Substitutions in a minibinder designed against Escherichia coli YbeM

The target was the putative protein YbeM from Escherichia coli, with the sequence: MMTTILTIHVPSTPGRAWNMLVALQAGNIVARYAKLHLYDAFAIQESRRVDAGNEIAPLLEVEGMKVGLMTCYDLRFPELALAQALQGAEILVLPAAWVRGPLKEHHWSTLLAARALDTTCYMVAAGECGNKNIGQSRIIDPFGVTIAAASEMPALIMAEVTPERVRQVRAQLPVLNNRRFAPPQLL

The starting minibinder had the sequence: MNIIAFPGSKDKKPPFAAINAPLKPGQVEKLVKFIEELDRKKYKDLSREELAKILSRKFKEIYNE

The predicted pose of the binder on its target:
Amino acid sequence: MMTTILTIHVPSTPGRAWNMLVALQAGNIVARYAKLHLYDAFAIQESRRVDAGNEIAPLLEVEGMKVGLMTCYDLRFPELALAQALQGAEILVLPAAWVRGPLKEHHWSTLLAARALDTTCYMVAAGECGNKNIGQSRIIDPFGVTIAAASEMPALIMAEVTPERVRQVRAQLPVLNNRRFAPPQLL
Amino acid sequence: MNIIAFPGSKDKKPPFAAINAPLKPGQVEKLVKFIEELDRKKYKDLSREELAKILSRKFKEIYNE
Repeated sequence: MMTTILTIHVPSTPGRAWNMLVALQAGNIVARYAKLHLYDAFAIQESRRVDAGNEIAPLLEVEGMKVGLMTCYDLRFPELALAQALQGAEILVLPAAWVRGPLKEHHWSTLLAARALDTTCYMVAAGECGNKNIGQSRIIDPFGVTIAAASEMPALIMAEVTPERVRQVRAQLPVLNNRRFAPPQLL
Repeated sequence: MNIIAFPGSKDKKPPFAAINAPLKPGQVEKLVKFIEELDRKKYKDLSREELAKILSRKFKEIYNE
């Protein structure tokens, strides 16, 4: 059964909305995640019209693998990825409209690889391209290796994702077990 | 901003796809319908490479309409 993950804006109070990640299977919503970290930076203020989420979404199970849900600006906050990895995530997904700007492509590529390594998870990042957004979607394995990548141009990228690769990497690099700090907690 | 997780084909684990483009709601709906048709066994035995080619072709068709 195929799973489709996308973001929509869902009305909250008059004139406001949640930035909601939804997962669909057979036309049904099987997961929801309201974006925790609103993009209030670089002279942009998402919080003017969007309400922040207030919970880490439960992991989504896809073909026997556990999927952690993240959206765009969440990439800059290592705690969300880590919390989901500690709950058993093997894959992190990140739909994003990453805005163009100084060094933003460098931030994108650096943070995606870091989140995959920090958590020993696959990272599946779907970046919009266009006049305002950088594109450069990527699929990164648990060792931080990019195994599929797009340019700034419209494209579909694809890679195979396996629990065996996650287990192999975690056997060699057990960072989740070697931690000296408590798990992150949402405020 | 779309991520699609597909069922595995034969002995392969499910591939993940990411769409590097803004899709309008109507374009998303068309793509989802096409993917559902693929899932109905018509393309179930395709290799990852064959699936990627078919989906990339359909994505470009929908995106350029």

All structures and effects described here were computed, and none was measured experimentally.

(1) The first variant, A5L/P15Y/V28A/L51I, raised computed binding over the starting design and became the reference. In the binder's first strand, L5 kept the backbone hydrogen bond to target T3 and added side-chain contacts with target T3, I5 and V62. In the second strand, Y15 lay along target M158, A159 and E160, where proline had reached only M158. The helical binder residues A28 and I51 made no steady contact, although L51 had touched target M158. The larger strand side chains plausibly buried more surface, but the four effects could not be separated.

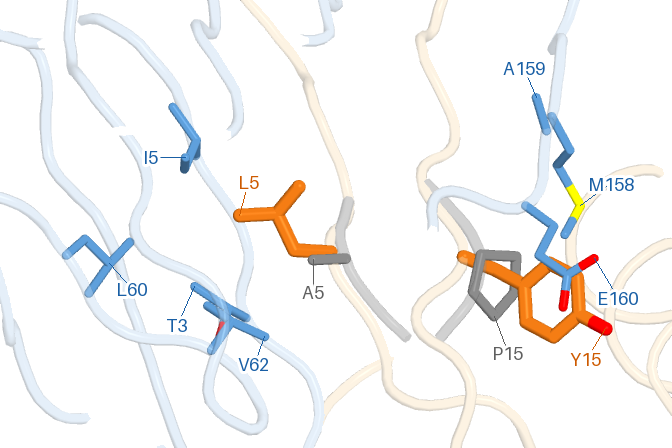
A5L and P15Y are shown near target T3, I5, V62 and M158 to E160, with old side chains gray, new ones orange and target residues blue. Dashes in these pictures mark polar contacts in a single prediction; the description keeps to bonds found in a majority of the models.

(2) With N2G/P14I, computed binding went up, and both substitutions were carried forward. Binder position 2 only grazed the target before and after. At the start of the second strand, I14 retained the backbone hydrogen bond to target V161 and extended its packing from target M65 to E63 and V161. Neighbouring binder K13 also gained a salt bridge to target E160. A closer fit at this end of the strand may have contributed.

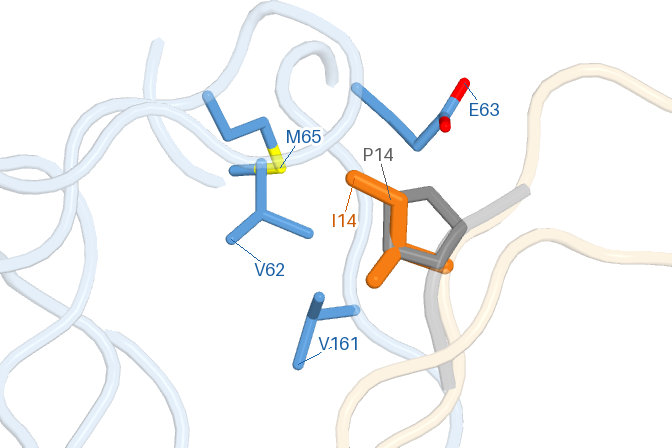
P14I is shown beside target V62, E63, M65 and V161.

(3) G2M/I14P/P22G/A52L was expected to hurt binding severely and was discarded. In the reference, binder I14 lay against target E63, M65 and V161, the loop residue P22 against target E128 and C129, and A52 of the second helix against target M158. The variant could not be placed reliably on the target, so there were no new contacts from which to assign the loss.

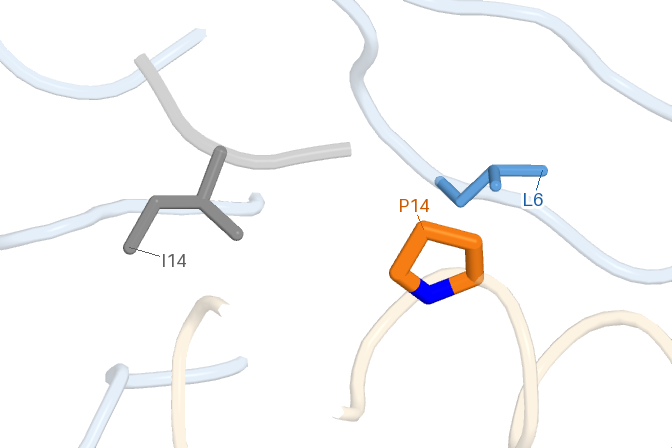
I14P is shown with target L6, the old binder being superimposed on the new pose.

(4) Computed binding probably went down with I35F/D39M, in the first helix, and the reference was retained. F35 touched target M2 much as isoleucine had. Binder D39, however, had contacted target M1 and M2 and hydrogen-bonded to the backbone of the latter, whereas M39 made no lasting contact. Methionine is a poor substitute for a carboxylate as a hydrogen-bond acceptor, which could account for a decline.

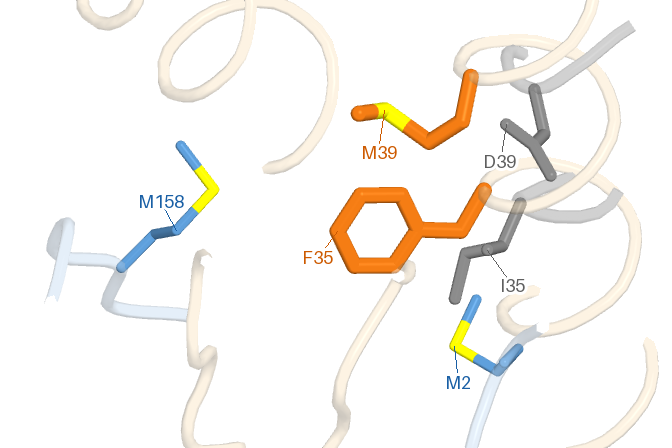
I35F and D39M are shown with target M2 and M158, the old binder being superimposed on the new pose.

(5) G2M/I14P left computed binding about the same and was not adopted. Binder M2 reached target T4, giving that position a definite contact. P14 kept the backbone bond to target V161 but rested only against target M65, and binder K13 lost its salt bridge. A gain and a loss may have cancelled, or both may have been small.

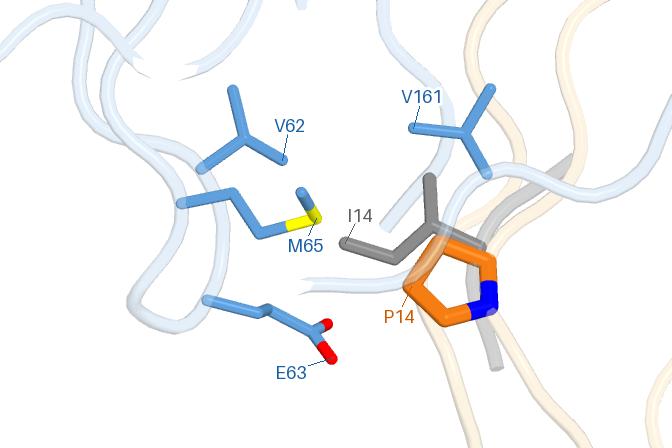
I14P is shown beside target V62, E63, M65 and V161.

(6) The second-strand and loop substitutions F16I/A21Y lowered computed binding and were dropped. Binder F16 had occupied a hydrophobic patch formed by target I91, V124, I139 and V161, and the smaller isoleucine no longer reached target I139. Y21 added target A155 to the existing contact with target P154, while the hydrogen bonds of adjacent binder N20 were rearranged. Either poorer filling of the patch or this rearrangement could have been responsible.

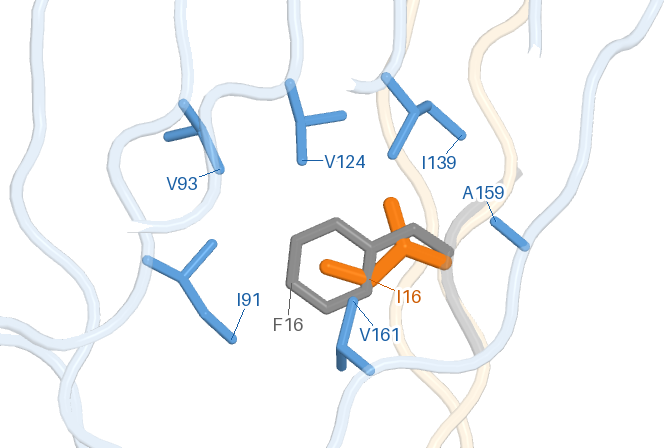
F16I is shown among target I91, V93, V124, I139, A159 and V161.

(7) For K13Y/N20I/A21W/V32L, computed binding fell sharply, and the reference stood. Binder N20 had hydrogen-bonded to the backbones of target Q136, S137, S151 and M153 and to the side chain of target S137. Isoleucine, which has no side-chain amide, merely lay against target A126 to C129 and S137. In addition, Y13 could not form the salt bridge to target E160, L32 only brushed target L24, and W21 found no partner beyond target P154. Loss of the asparagine network was a likely cause, though it was not isolated.

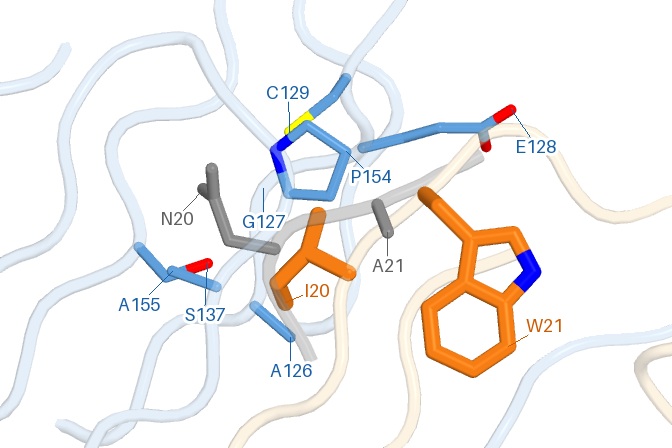
N20I and A21W are shown near target A126 to C129, S137, P154 and A155.

(8) I14P/A52L was expected to hurt binding and was not kept. Proline again gave up the side-chain contacts of binder I14 with target E63 and V161, while L52 met only target M158, as alanine had. The first strand also shifted, with the backbone bond to target I5 passing from binder I3 to I4. The drop was smaller than in variant 3, which had also carried G2M and P22G.

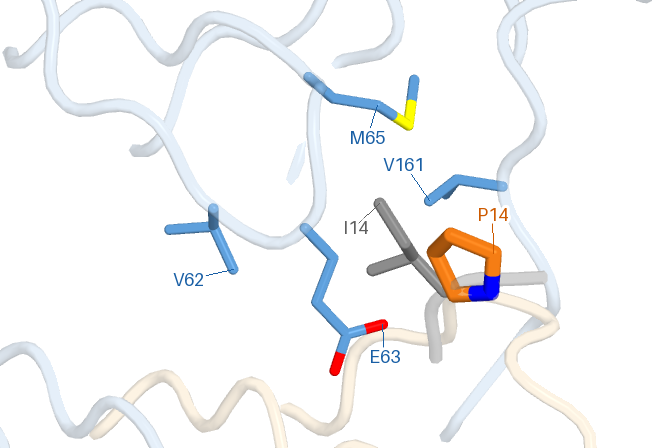
I14P is shown with target V62, E63, M65 and V161.

(9) Computed binding went down with I14P/E36D, leaving the reference in place. P14 touched target E63 and M65 but lost the packing against target V161. In the first helix, E36 had hydrogen-bonded to the backbone of target G27, whereas the shorter D36 rested against target A26. Binder I3 also lost its backbone bond to target I5 and its contacts with target V93 and V124, so a loosened first strand may have contributed.

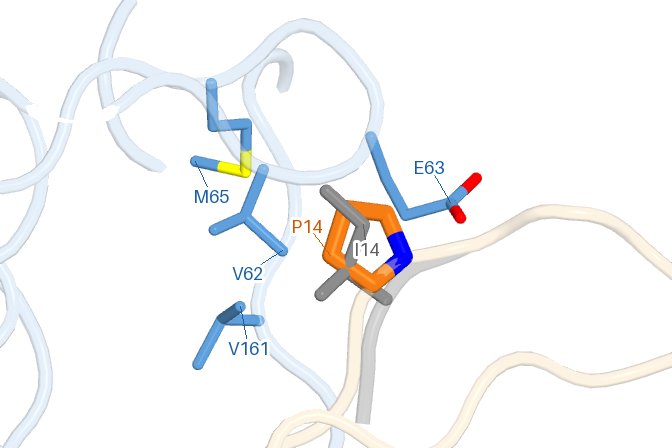
I14P is shown next to target V62, E63, M65 and V161.

(10) I4V/E36H reduced computed binding and was set aside. Binder V4 contacted target T4, where isoleucine had only skimmed target T3. H36 lay against target A26 without the hydrogen bond to target G27. An acidic side chain may have suited the backbone of this target loop better, although a cost from valine could not be excluded.

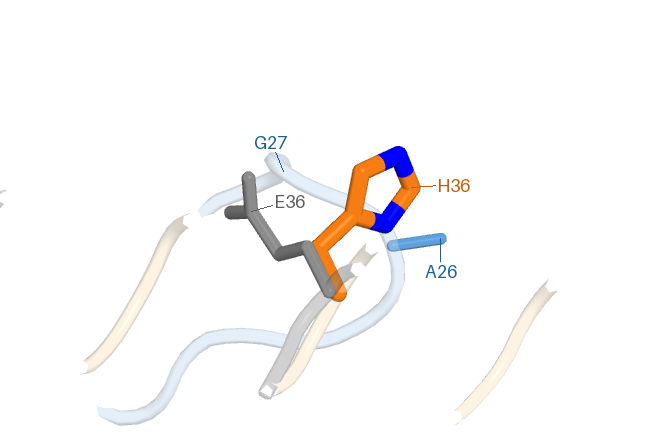
E36H is shown beside target A26 and G27.

(11) G2M/E36D was expected to help binding and became the new reference. Binder M2 again reached target T4, and this time D36 both touched target A26 and kept the hydrogen bond to target G27. Neither substitution had brought an improvement when paired with I14P, in variants 5 and 9. This suggested that proline had masked a benefit, without establishing which of the two supplied it.

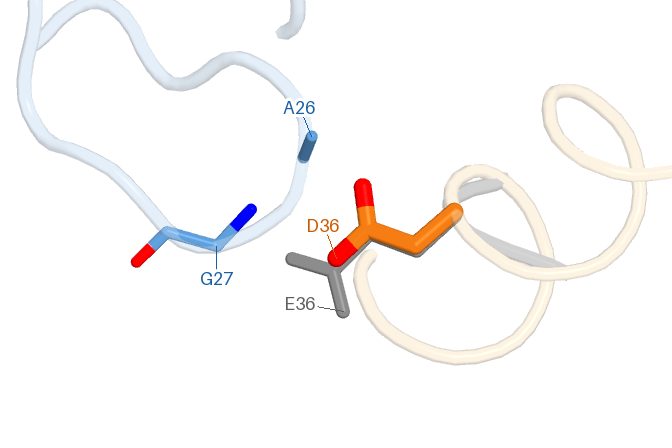
E36D is shown beside target A26 and G27.

(12) I14P/P22G sent computed binding far down and was rejected. P14 made the same contacts as I14 did in the current reference, but G22 scarcely reached target E128 and C129, against which the proline ring had rested. Binder F16 and N20 also lost contact with target V124 and G135, respectively. Both variants containing P22G fared much worse than the others containing I14P, which implicated the glycine, perhaps through lost packing and a more flexible loop.

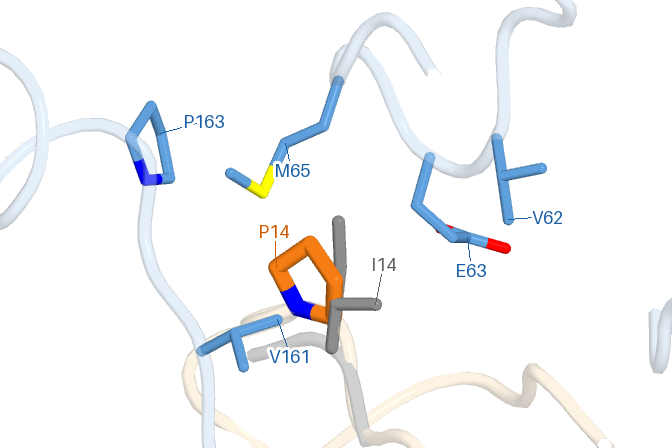
I14P is shown with target V62, E63, M65, V161 and P163.

(13) Computed binding rose with F6I/G8K, and this variant took over as the reference. In the first strand, I6 kept the contact with target M2 but gave up that of phenylalanine with target M158. Binder loop position 8 had no steady partner as either glycine or lysine. These direct contacts did not explain the gain, although nearby adjustments brought binder P7 against target M1 and binder I14 against target V62.

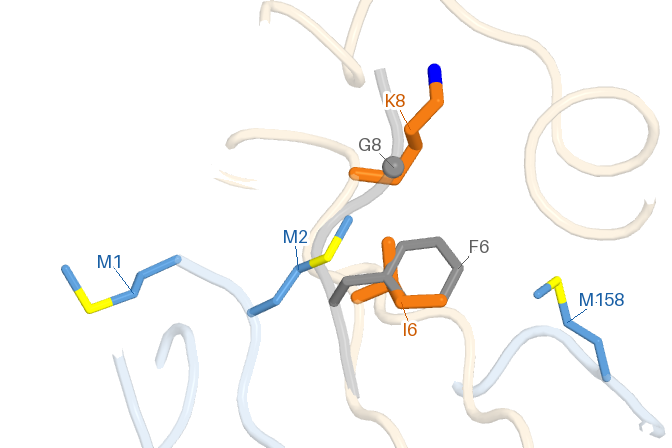
F6I and G8K are shown with target M1, M2 and M158.

(14) Repeated on the new reference, I14P/A52L left computed binding essentially unchanged and was not carried forward. P14 lost the contacts with target V62 and E63, L52 stayed against target M158, and binder K13 lost its salt bridge. The contacts did not show why the pair was tolerated here and not in variant 8, but its cost appeared to depend on the surrounding sequence.

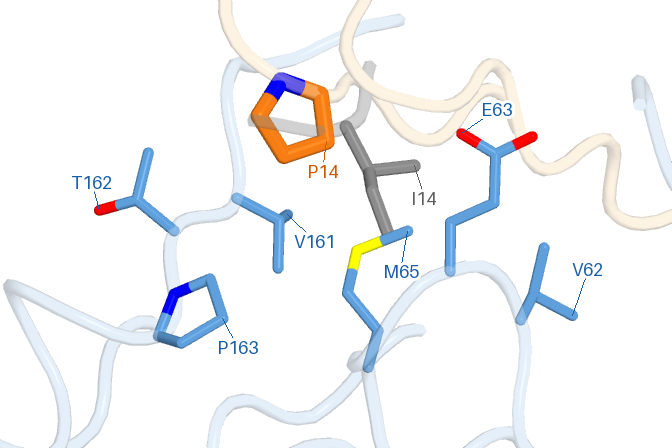
I14P is shown near target V62, E63, M65 and V161 to P163.

(15) I6M/N20Y was expected to hurt binding greatly and was discarded. Binder M6 made only glancing contact with target M2. Y20 touched a broad surface, including target A126, C129, A150 and I157, but the hydrogen bonds of asparagine gave way to a bond to the backbone of target A155 alone. As in variant 7, new packing apparently could not replace the polar network, although I6M may have shared in the loss.

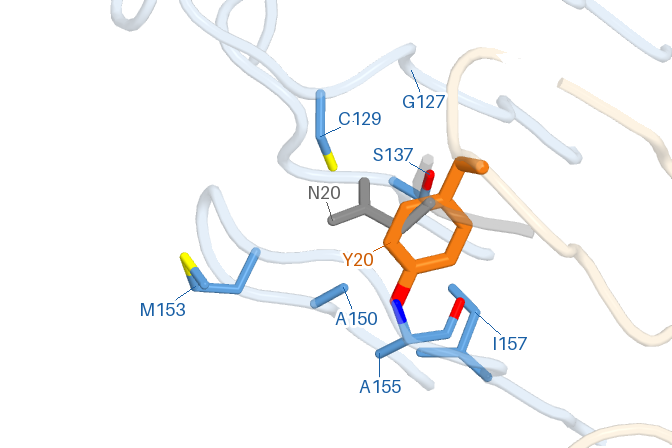
N20Y is shown among target G127, C129, S137, A150, M153, A155 and I157.

The best design overall was variant 13, which carried G2M/A5L/F6I/G8K/P14I/P15Y/V28A/E36D/L51I. Its interface was predicted with confidence, and its computed binding was far above that of the starting design.

Its sequence was: MMIILIPKSKDKKIYFAAINAPLKPGQAEKLVKFIDELDRKKYKDLSREEIAKILSRKFKEIYNE

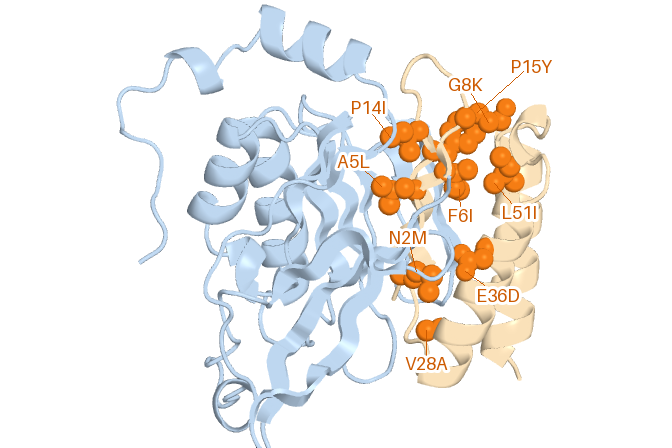
The final complex is shown with the target pale blue, the binder pale orange and the side chains that differ from the start as orange spheres.

Taken together, the predictions favored a binder that paired two strands with the target's backbone, joining binder positions 3 and 5 to target I5 and T3, and binder positions 14, 16, 18 and 20 to target V161, A159, I157 and A155. The strongest apparent preferences were for asparagine at binder position 20, whose small amide bonded to the surrounding target backbone, and proline at position 22, against target E128 and C129. Both were inferred from variants with several substitutions.

Along the strands, the favored side chains were largely hydrophobic: binder I3 and F16 near target V124, L5 and I14 near target V62, M2 on target T4, I6 on target M2, and aromatic Y15 over target M158. In the first helix, the predictions leaned toward acidic residues at positions 36 and 39, beside target A26 and M2, respectively. They argued most strongly against hydrophobic or aromatic replacements of binder N20 and against glycine at position 22, and more tentatively against a smaller residue at 16, proline at 14, histidine at 36 and methionine at 39.